# Side-chain swaps in a minibinder for a VOC family protein

Our target was a VOC family protein from Actinomycetes, or possibly one domain of it.

Target sequence: MSLGAIVEAVIACRDVGASAAFHARAFGLDVLADDGREALLGVEGVDTGRIRLVPGADAPDPQLWDVGPRLLGMYSRDLARTTRLIDEAGGRSREIVTYPYGAASLTEAVALGADGVWWTLPQAGAGHRPSPALERDPGRLHGELHTAVIVPRDHDAALAFFTAGGGLKVLFDGEMSGPPFDRMTGMPADASLRLSFLVSADQAPARLEIMSFTGVDAADLSDRPLGLRRVVFAADDPAAMAAELERHGGERLGELLLRGPAGLEIQLTGGA

Starting minibinder: MVLLREDEENGIYTELRVDKTGDTYTVTITVKKDGVTFVKTFTYDSDDDDDDDDDIIDRAEDLYEDFLDFLSSGQFR

The two are predicted to dock like this:
Amino acid sequence: MSLGAIVEAVIACRDVGASAAFHARAFGLDVLADDGREALLGVEGVDTGRIRLVPGADAPDPQLWDVGPRLLGMYSRDLARTTRLIDEAGGRSREIVTYPYGAASLTEAVALGADGVWWTLPQAGAGHRPSPALERDPGRLHGELHTAVIVPRDHDAALAFFTAGGGLKVLFDGEMSGPPFDRMTGMPADASLRLSFLVSADQAPARLEIMSFTGVDAADLSDRPLGLRRVVFAADDPAAMAAELERHGGERLGELLLRGPAGLEIQLTGGA
Amino acid sequence: MVLLREDEENGIYTELRVDKTGDTYTVTITVKKDGVTFVKTFTYDSDDDDDDDDDIIDRAEDLYEDFLDFLSSGQFR
Repeated sequence: MSLGAIVEAVIACRDVGASAAFHARAFGLDVLADDGREALLGVEGVDTGRIRLVPGADAPDPQLWDVGPRLLGMYSRDLARTTRLIDEAGGRSREIVTYPYGAASLTEAVALGADGVWWTLPQAGAGHRPSPALERDPGRLHGELHTAVIVPRDHDAALAFFTAGGGLKVLFDGEMSGPPFDRMTGMPADASLRLSFLVSADQAPARLEIMSFTGVDAADLSDRPLGLRRVVFAADDPAAMAAELERHGGERLGELLLRGPAGLEIQLTGGA
Repeated sequence: MVLLREDEENGIYTELRVDKTGDTYTVTITVKKDGVTFVKTFTYDSDDDDDDDDDIIDRAEDLYEDFLDFLSSGQFR
């Protein structure tokens, strides 16, 4: 038994309406449902990669490297346009960088969005991971939610929780340093980051990433009442998965809801 | 140090390094281009008599090729 893909992320917001407006402006997301208290965002016709906005409590914005649920990710076809849209909507984009990745290269930016949620924004190249939103509409600027990222206090413990406990597969686990990573992240020039990519067996597009930094002064914001609060994982047998995650140190909060590494809430749902 | 394998082609530096400290092997794979560095590290504990250096080197070379294949795949992001 194993976790499936992430199908939804939950953001705790200072103002749900303001957050919905930010995400529509910055990322072109549709409002799929709105009951006056919560909103569900996504791409019309795409049944994964959803973002739910719920009320939260005010808190200062975190640094990228502070411990906690930290980033969401989405493809862009044109980062110059995306970073302008983010900044105009009230976010703050860092430098767009291009860096080598083996024989290939990647263009990427990191930005601070609403409610202290950071965003990792790879530019969609010829070999990008599957994105139902981009496949459905080749003219779209943005895909759909394709990653969630936590910054744990203990990277190896977080990795073990989601692999030995959750059954996710490690696609990548490595350390990265040097320019342009320091410009992209704002980390000190002599710092480094470790990044682990965790995917479901079917490699469905929304994946979990674990990120940690060496050479930074990080605060522990794992109990922050604002920003990325929860991810919803598909699972074939949600009750059995919840029990397994609890055995691996997850704190049971409800029947299909746990708290895991970095303070991330983990909701399980049946079926794909 | 029980192995050091280096290569440089098309401006891409790659290194596979295996070190032994007591019963622990540390495998370090480095890929560097244009000042950007990617490092992957593994550790293995072994019984003294069950795995020899050649067994660990074979595992390390497999990991090295897998890491290089992943970096060539375009699937990083």

The structures were computer models, and every effect on binding was predicted from them rather than measured.

## L71P + Q75M + R77F

We began with L71P + Q75M + R77F, and predicted binding fell steeply, with no reliable placement of the binder. In the starting design, helix residue L71 had rested against target Y101, while Q75 only grazed the surface. The binder's last residue, R77, had formed salt bridges with target E108 and E209. Proline can disrupt a helix and phenylalanine cannot pair with an acid, so either swap might have been responsible. We kept the starting design.

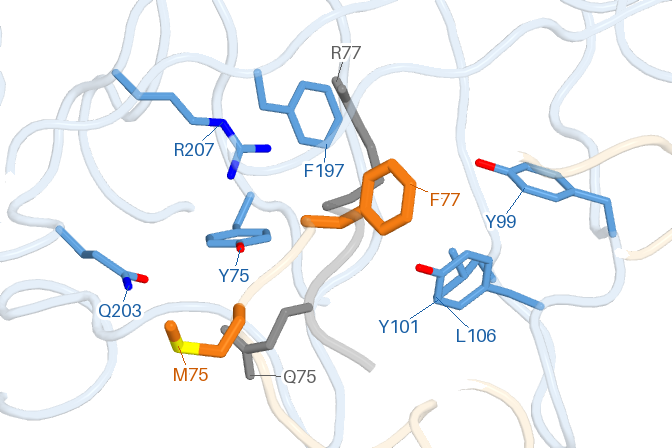
R77F and Q75M near target Y75, Y101 and R207, with old side chains gray, new ones orange and target residues blue. The close-ups each come from a single predicted structure, whose polar contacts are dashed; a bond that most other predictions lack is treated as absent in the text.

## T30L + F70V

Relative to the start, T30L + F70V made the predicted interaction stronger, and this mutant became the running best. The binder's F70 had leaned on target L171 and F172, which the smaller valine hardly reached. Meanwhile, binder L71 picked up target F172, and binder F76 gained target L171 while leaving L106 and M176. Perhaps removing a ring let its neighbors settle onto that hydrophobic patch. Strand position 30 made no lasting contact either way, but leucine there could have helped the fold.

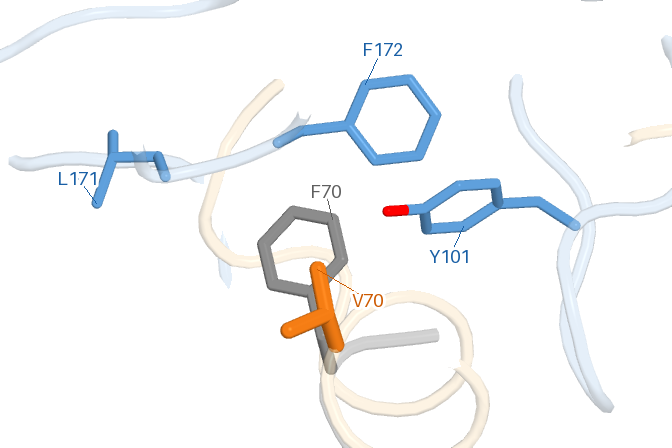
F70V beside target Y101, L171 and F172.

## K33H + F38V + Q75E

The binder bearing K33H + F38V + Q75E outperformed the running best in the predictions and took its place. Histidine 33 lay against target P100, as lysine had. On the binder's fourth strand, valine 38 kept target M176 but gave up Y101, while binder D34 gained target P100 and binder V36 gained P180. Glutamate 75 only skimmed the surface, though its charge might have suited nearby target R129. We could not single out a swap, but evidently position 38 did not need a ring.

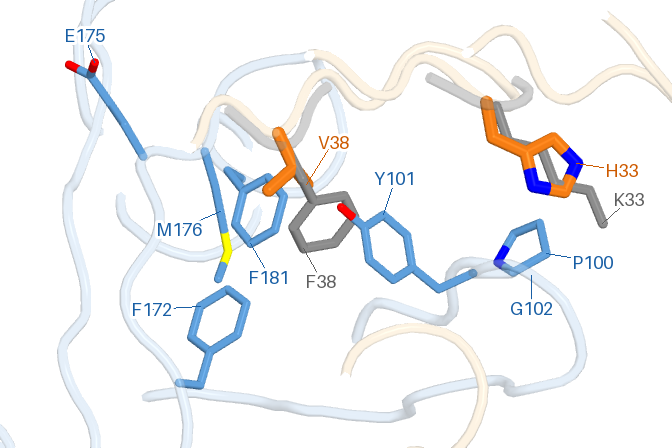
F38V and K33H near target P100, Y101 and M176.

## L71E + S72D + E75Y + R77K

It seemed that L71E + S72D + E75Y + R77K was highly unfavorable to predicted binding, and no dependable pose emerged. Binder S72 and E75 had been peripheral, and R77 had hydrogen-bonded to target R207 through its backbone, which lysine could in principle also do. Binder L71, however, had sat against target Y101 and F172. Placing a carboxylate against those rings was a plausible source of trouble.

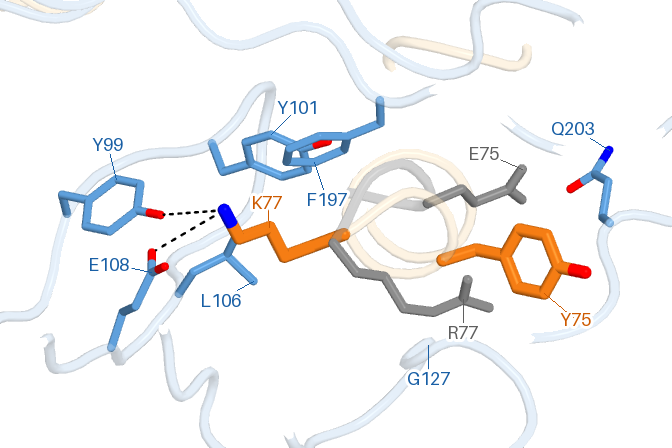
R77K and E75Y near target Y101, E108 and G127.

## H33K + D34E + K40H + R59K

Next came H33K + D34E + K40H + R59K, and the outcome was a large predicted decline, again without a trustworthy pose. Binder H33 and D34 had both touched target P100, whereas helix residue R59 had no stable partner. Binder K40, on the fourth strand, had formed a salt bridge with target D173. Histidine is shorter and usually uncharged, so it may have broken that pairing, although the other swaps clouded the question.

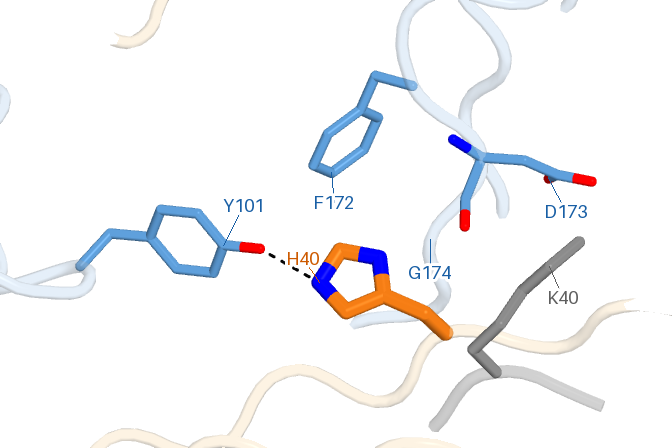
K40H near target F172, D173 and G174.

## L71V + E75V + F76Q

Compared with the running best, L71V + E75V + F76Q made the modelled interaction much weaker, leaving the binding geometry uncertain. Consider what F76 had been doing in the binder's tail: its ring nestled against target L171, F172 and F197, and its backbone hydrogen-bonded to target R207. Polar glutamine was probably a poor substitute there. Valine also shortened the reach of binder position 71 toward target Y101 and F172, while E75 had little contact to lose.

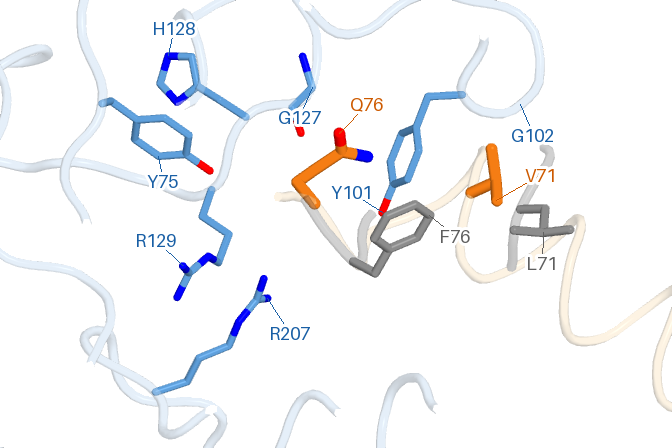
F76Q and L71V near target Y101, R129 and R207.

## K40N + F76I

The binder bearing K40N + F76I was predicted to fall far short of the running best, and it could not be placed with confidence. Asparagine removed the charge that had paired with target D173. Isoleucine kept position 76 hydrophobic, but offered a branched chain where a flat ring had met target L171, F172 and F197. Either loss could have mattered.

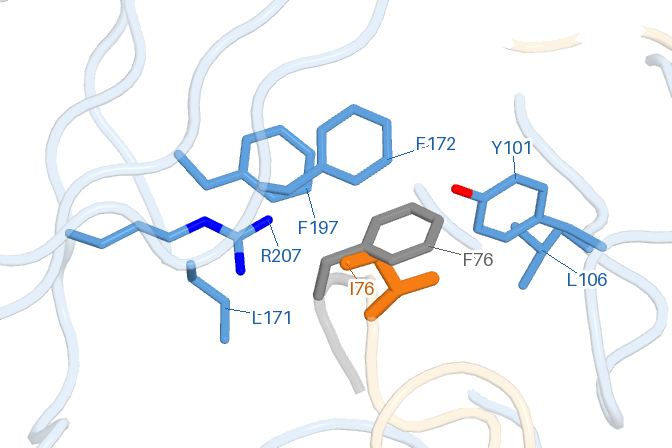
F76I among target L171, F172 and F197.

## V36I + F76I

V36I + F76I, placed in the running best, appeared very damaging to predicted binding and gave no convincing pose. Binder V36 had packed against target P180 and F181, where an extra carbon might have been awkward. Notice, though, that K40 was intact this time. F76I was common to this mutant and the previous one, suggesting that hydrophobicity alone was not enough at position 76.

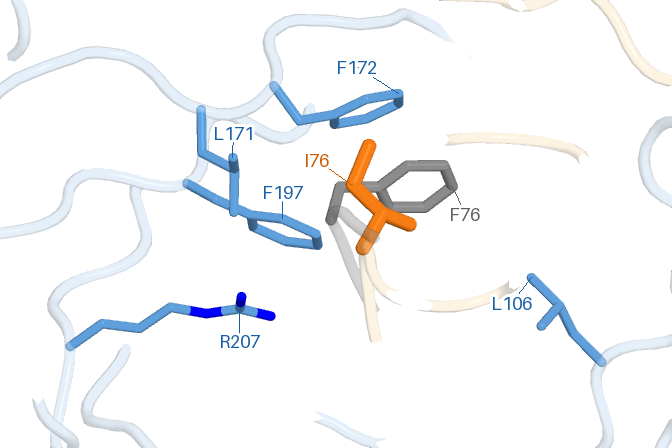
F76I with target L106, F172, F197 and R207.

## V36I + L71R + E75Q

With V36I + L71R + E75Q, the predicted outcome was a sharp decline, and the pose was unresolved. Glutamine merely restored the binder's original residue at the edge of the interface. Arginine put a long, charged chain where leucine had covered target Y101 and F172. That made it a natural suspect, but crowding by isoleucine 36 near target P180 and F181 remained possible.

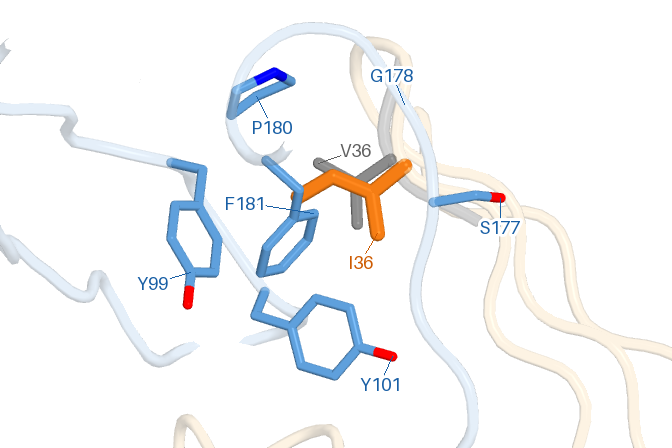
V36I, laid onto the earlier design's pose, near target G178, P180 and F181.

## G35S + F76Y

Against the running best, G35S + F76Y made the predicted interaction far weaker, with no credible pose. Tyrosine preserved the ring but added a hydroxyl, which might have fitted badly among target L171, F172 and F197. Binder G35 had only brushed the target from S177 to P180. Still, glycine permits loop conformations that serine resists, so we could not blame tyrosine alone.

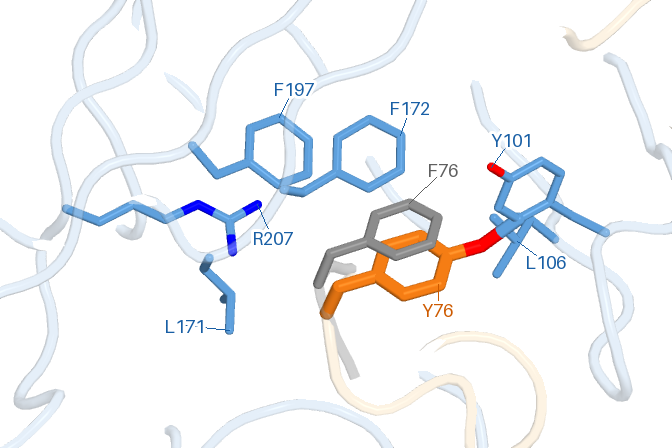
F76Y among target L171, F172 and F197.

## V36A + V38I + V39S

The binder bearing V36A + V38I + V39S performed about like the running best in the predictions, so we did not carry it forward. Alanine 36 still touched target P180 and F181. Serine 39 preserved the backbone hydrogen bond to target E175, as one might expect of a bond that uses no side chain. Isoleucine 38 reached beyond target M176 to Y101, F172 and F181, while binder D34 lost P100. Broader packing brought no net gain.

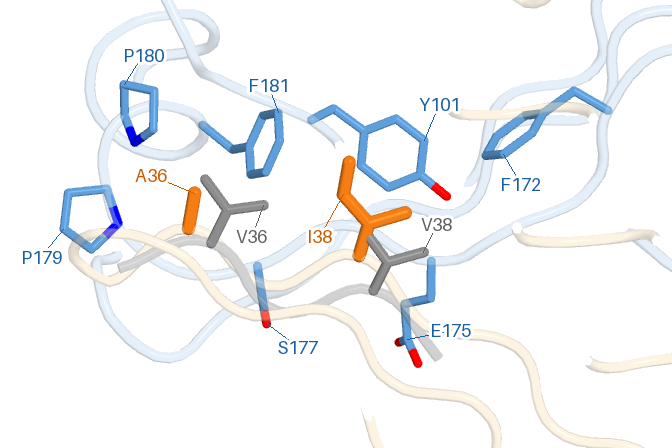
V36A and V38I near target Y101, F172, P180 and F181.

## H33K + V38I

H33K + V38I seemed inconsequential for predicted binding, and the running best stood. Lysine 33 took over the contact with target P100, and isoleucine 38 added Y101 to M176. Binder I12 gained target A103, while binder D34 again lost P100. The return to lysine was tolerated here, which suggested that it had not, by itself, sunk the earlier mutant containing K40H.

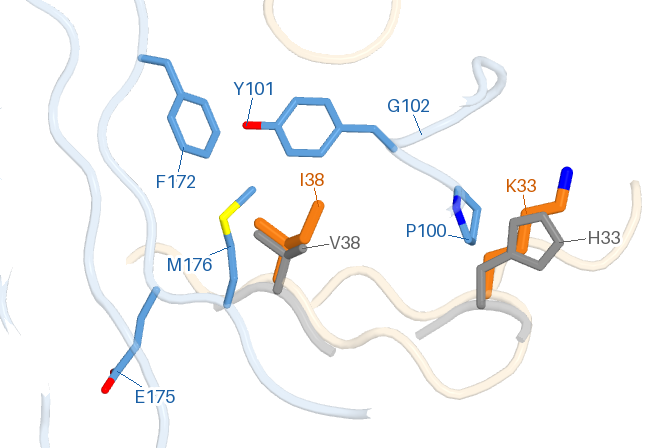
V38I and H33K near target P100, Y101 and M176.

## T14K + T28V + V38I + K40R

Then came T14K + T28V + V38I + K40R, and the outcome was a predicted improvement that gave us a new running best. Arginine 40 retained the salt bridge with target D173 and added a hydrogen bond to that residue's backbone, although like-charged target R194 remained close. Isoleucine 38 met target F172 as well as M176. Binder R77 gained target Y101, while binder V36 left P180 and F181.

Since V38I had already appeared without a net benefit, arginine's ability to donate several hydrogen bonds was an attractive explanation. But strand positions 14 and 28, which had no persistent target contacts, could have helped through the fold.

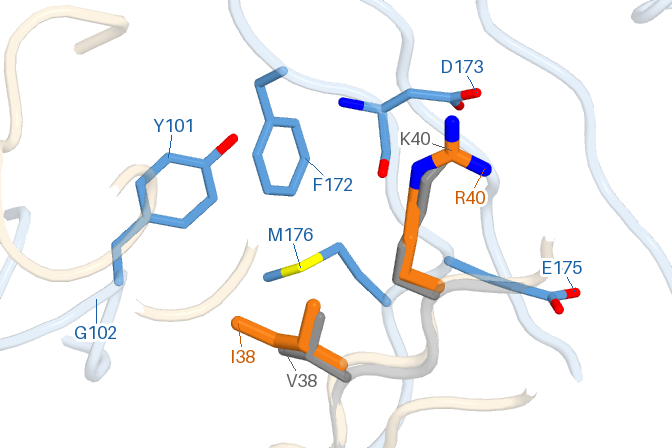
V38I and K40R near target F172, D173 and M176.

## V36S + L71F

Relative to the new running best, V36S + L71F made the computed interaction much weaker. Binder position 36 moved from target P100 to F181, and phenylalanine 71 touched target Y101 instead of F172. Binder R77 lost target Y101 but found a salt bridge with E209. These exchanges did not clearly explain so large a drop; possibly the ring fitted less well than leucine, or serine was too polar.

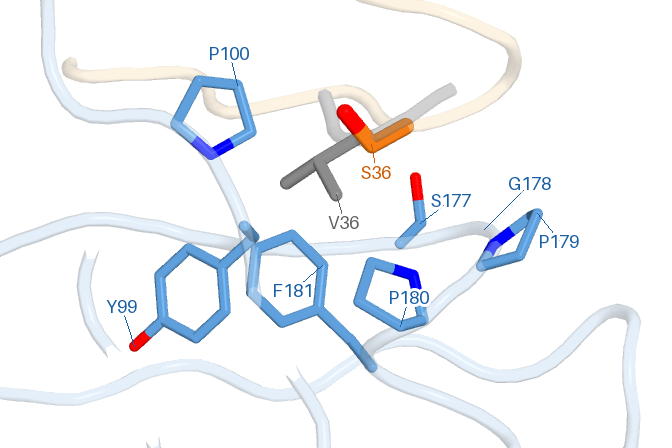
V36S near target P100, P180 and F181.

## L71Q + E75R + F76L

The binder bearing L71Q + E75R + F76L badly underperformed the running best in the predictions. Glutamine 71 let go of target F172. Leucine 76 lost the ring's packing against target Y101, L171, F172 and F197, along with the backbone bond to R207. Arginine 75 stayed peripheral, near like-charged target R129. Binder R77 gained polar contacts with target T120 and E209, but these apparently could not replace the hydrophobic ones.

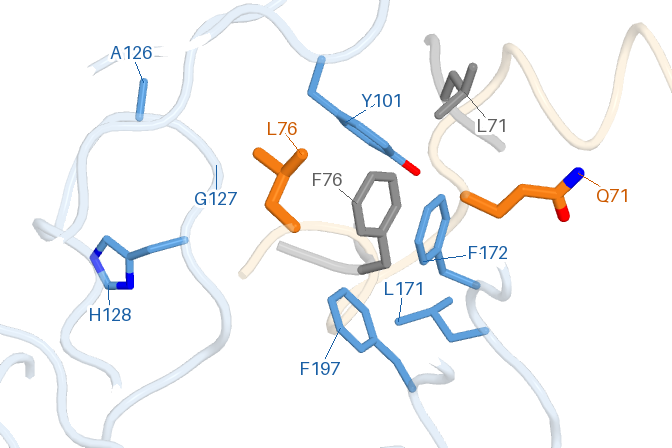
F76L and L71Q near target Y101, L171, F172 and F197.

## V70I + L71D

It seemed that V70I + L71D was strongly unfavorable to predicted binding. The binder shifted: isoleucine 70 had no consistent contact, and aspartate 71 lay against target Y101 rather than F172. Binder R40 also lost its salt bridge and hydrogen bond to target D173. A charge beside the hydrophobic patch may have displaced the helix and disturbed the strand with it.

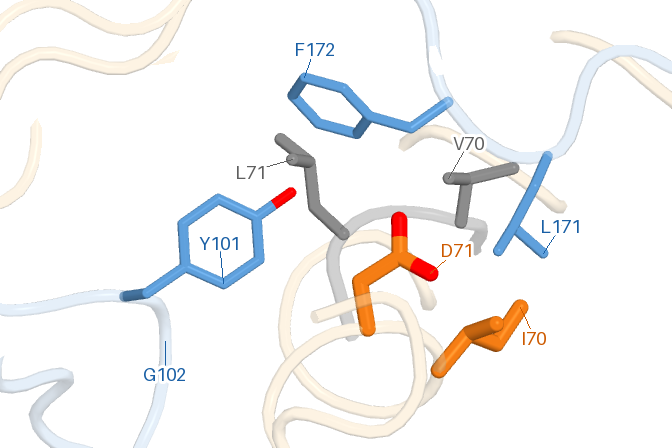
L71D and V70I near target Y101, L171 and F172.

## I38R + F76I + R77L

With I38R + F76I + R77L, the predicted outcome was a severe decline, and no reliable pose remained. Arginine introduced charge where binder I38 had met target F172 and M176. Leucine replaced R77, which had leaned on target Y101 and hydrogen-bonded through its backbone to target Y75. And the ring at binder position 76 was gone again, which may have been enough on its own.

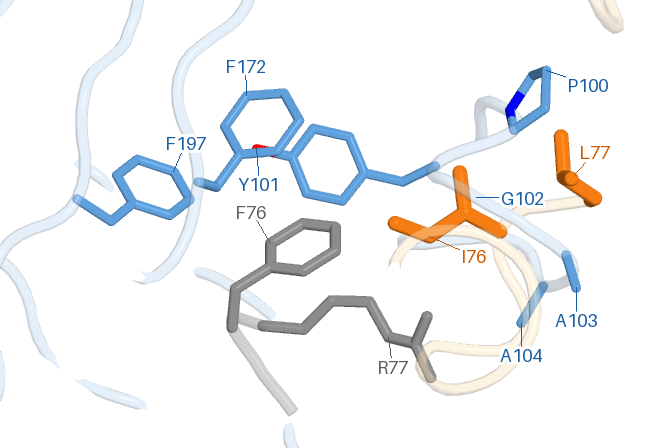
R77L and F76I, laid onto the earlier design's pose, near target Y101, F172 and F197.

## The design we kept

The overall best came from the T14K + T28V + V38I + K40R mutant. Counted from the start, it carried T14K + T28V + T30L + K33H + F38I + K40R + F70V + Q75E. It was predicted to bind far better than the starting design, with a confidently modelled interface.

Final minibinder: MVLLREDEENGIYKELRVDKTGDTYTVVILVKHDGVTIVRTFTYDSDDDDDDDDDIIDRAEDLYEDFLDVLSSGEFR

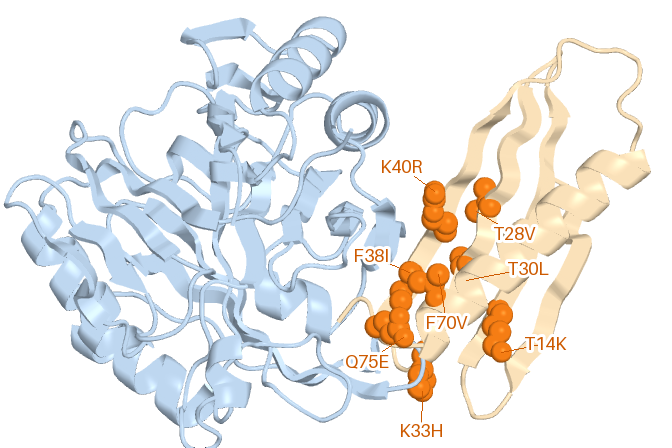
The final complex, with the target pale blue, the binder pale orange and side chains that differ from the start as orange spheres.

## What this target wanted

So what did the predictions favor? First, they favored a binder strand paired with the target's own, with the backbones of binder T37 and V39 bonded to target S177 and E175. Along that strand, valine or isoleucine at 38 suited target M176, and a long positive side chain at 40, arginine in the best design, suited target D173. Near target P100, binder position 33 accepted histidine or lysine, and 36 accepted valine or alanine.

Second, they favored hydrophobic cover for target F172, supplied by binder I38, F67, L71 and F76, with a small valine at neighboring position 70. The F76 ring also met target Y101, L171 and F197, while the backbones of binder F76 and R77 bonded to target R207 and Y75.

Above all, the predictions argued against replacing binder L71 or F76. Every mutant that did so fared far worse, even with hydrophobic substitutes, although each carried other swaps too. With the same caveat, they discouraged removing the positive charge at binder position 40, adding one at 38, or replacing R77.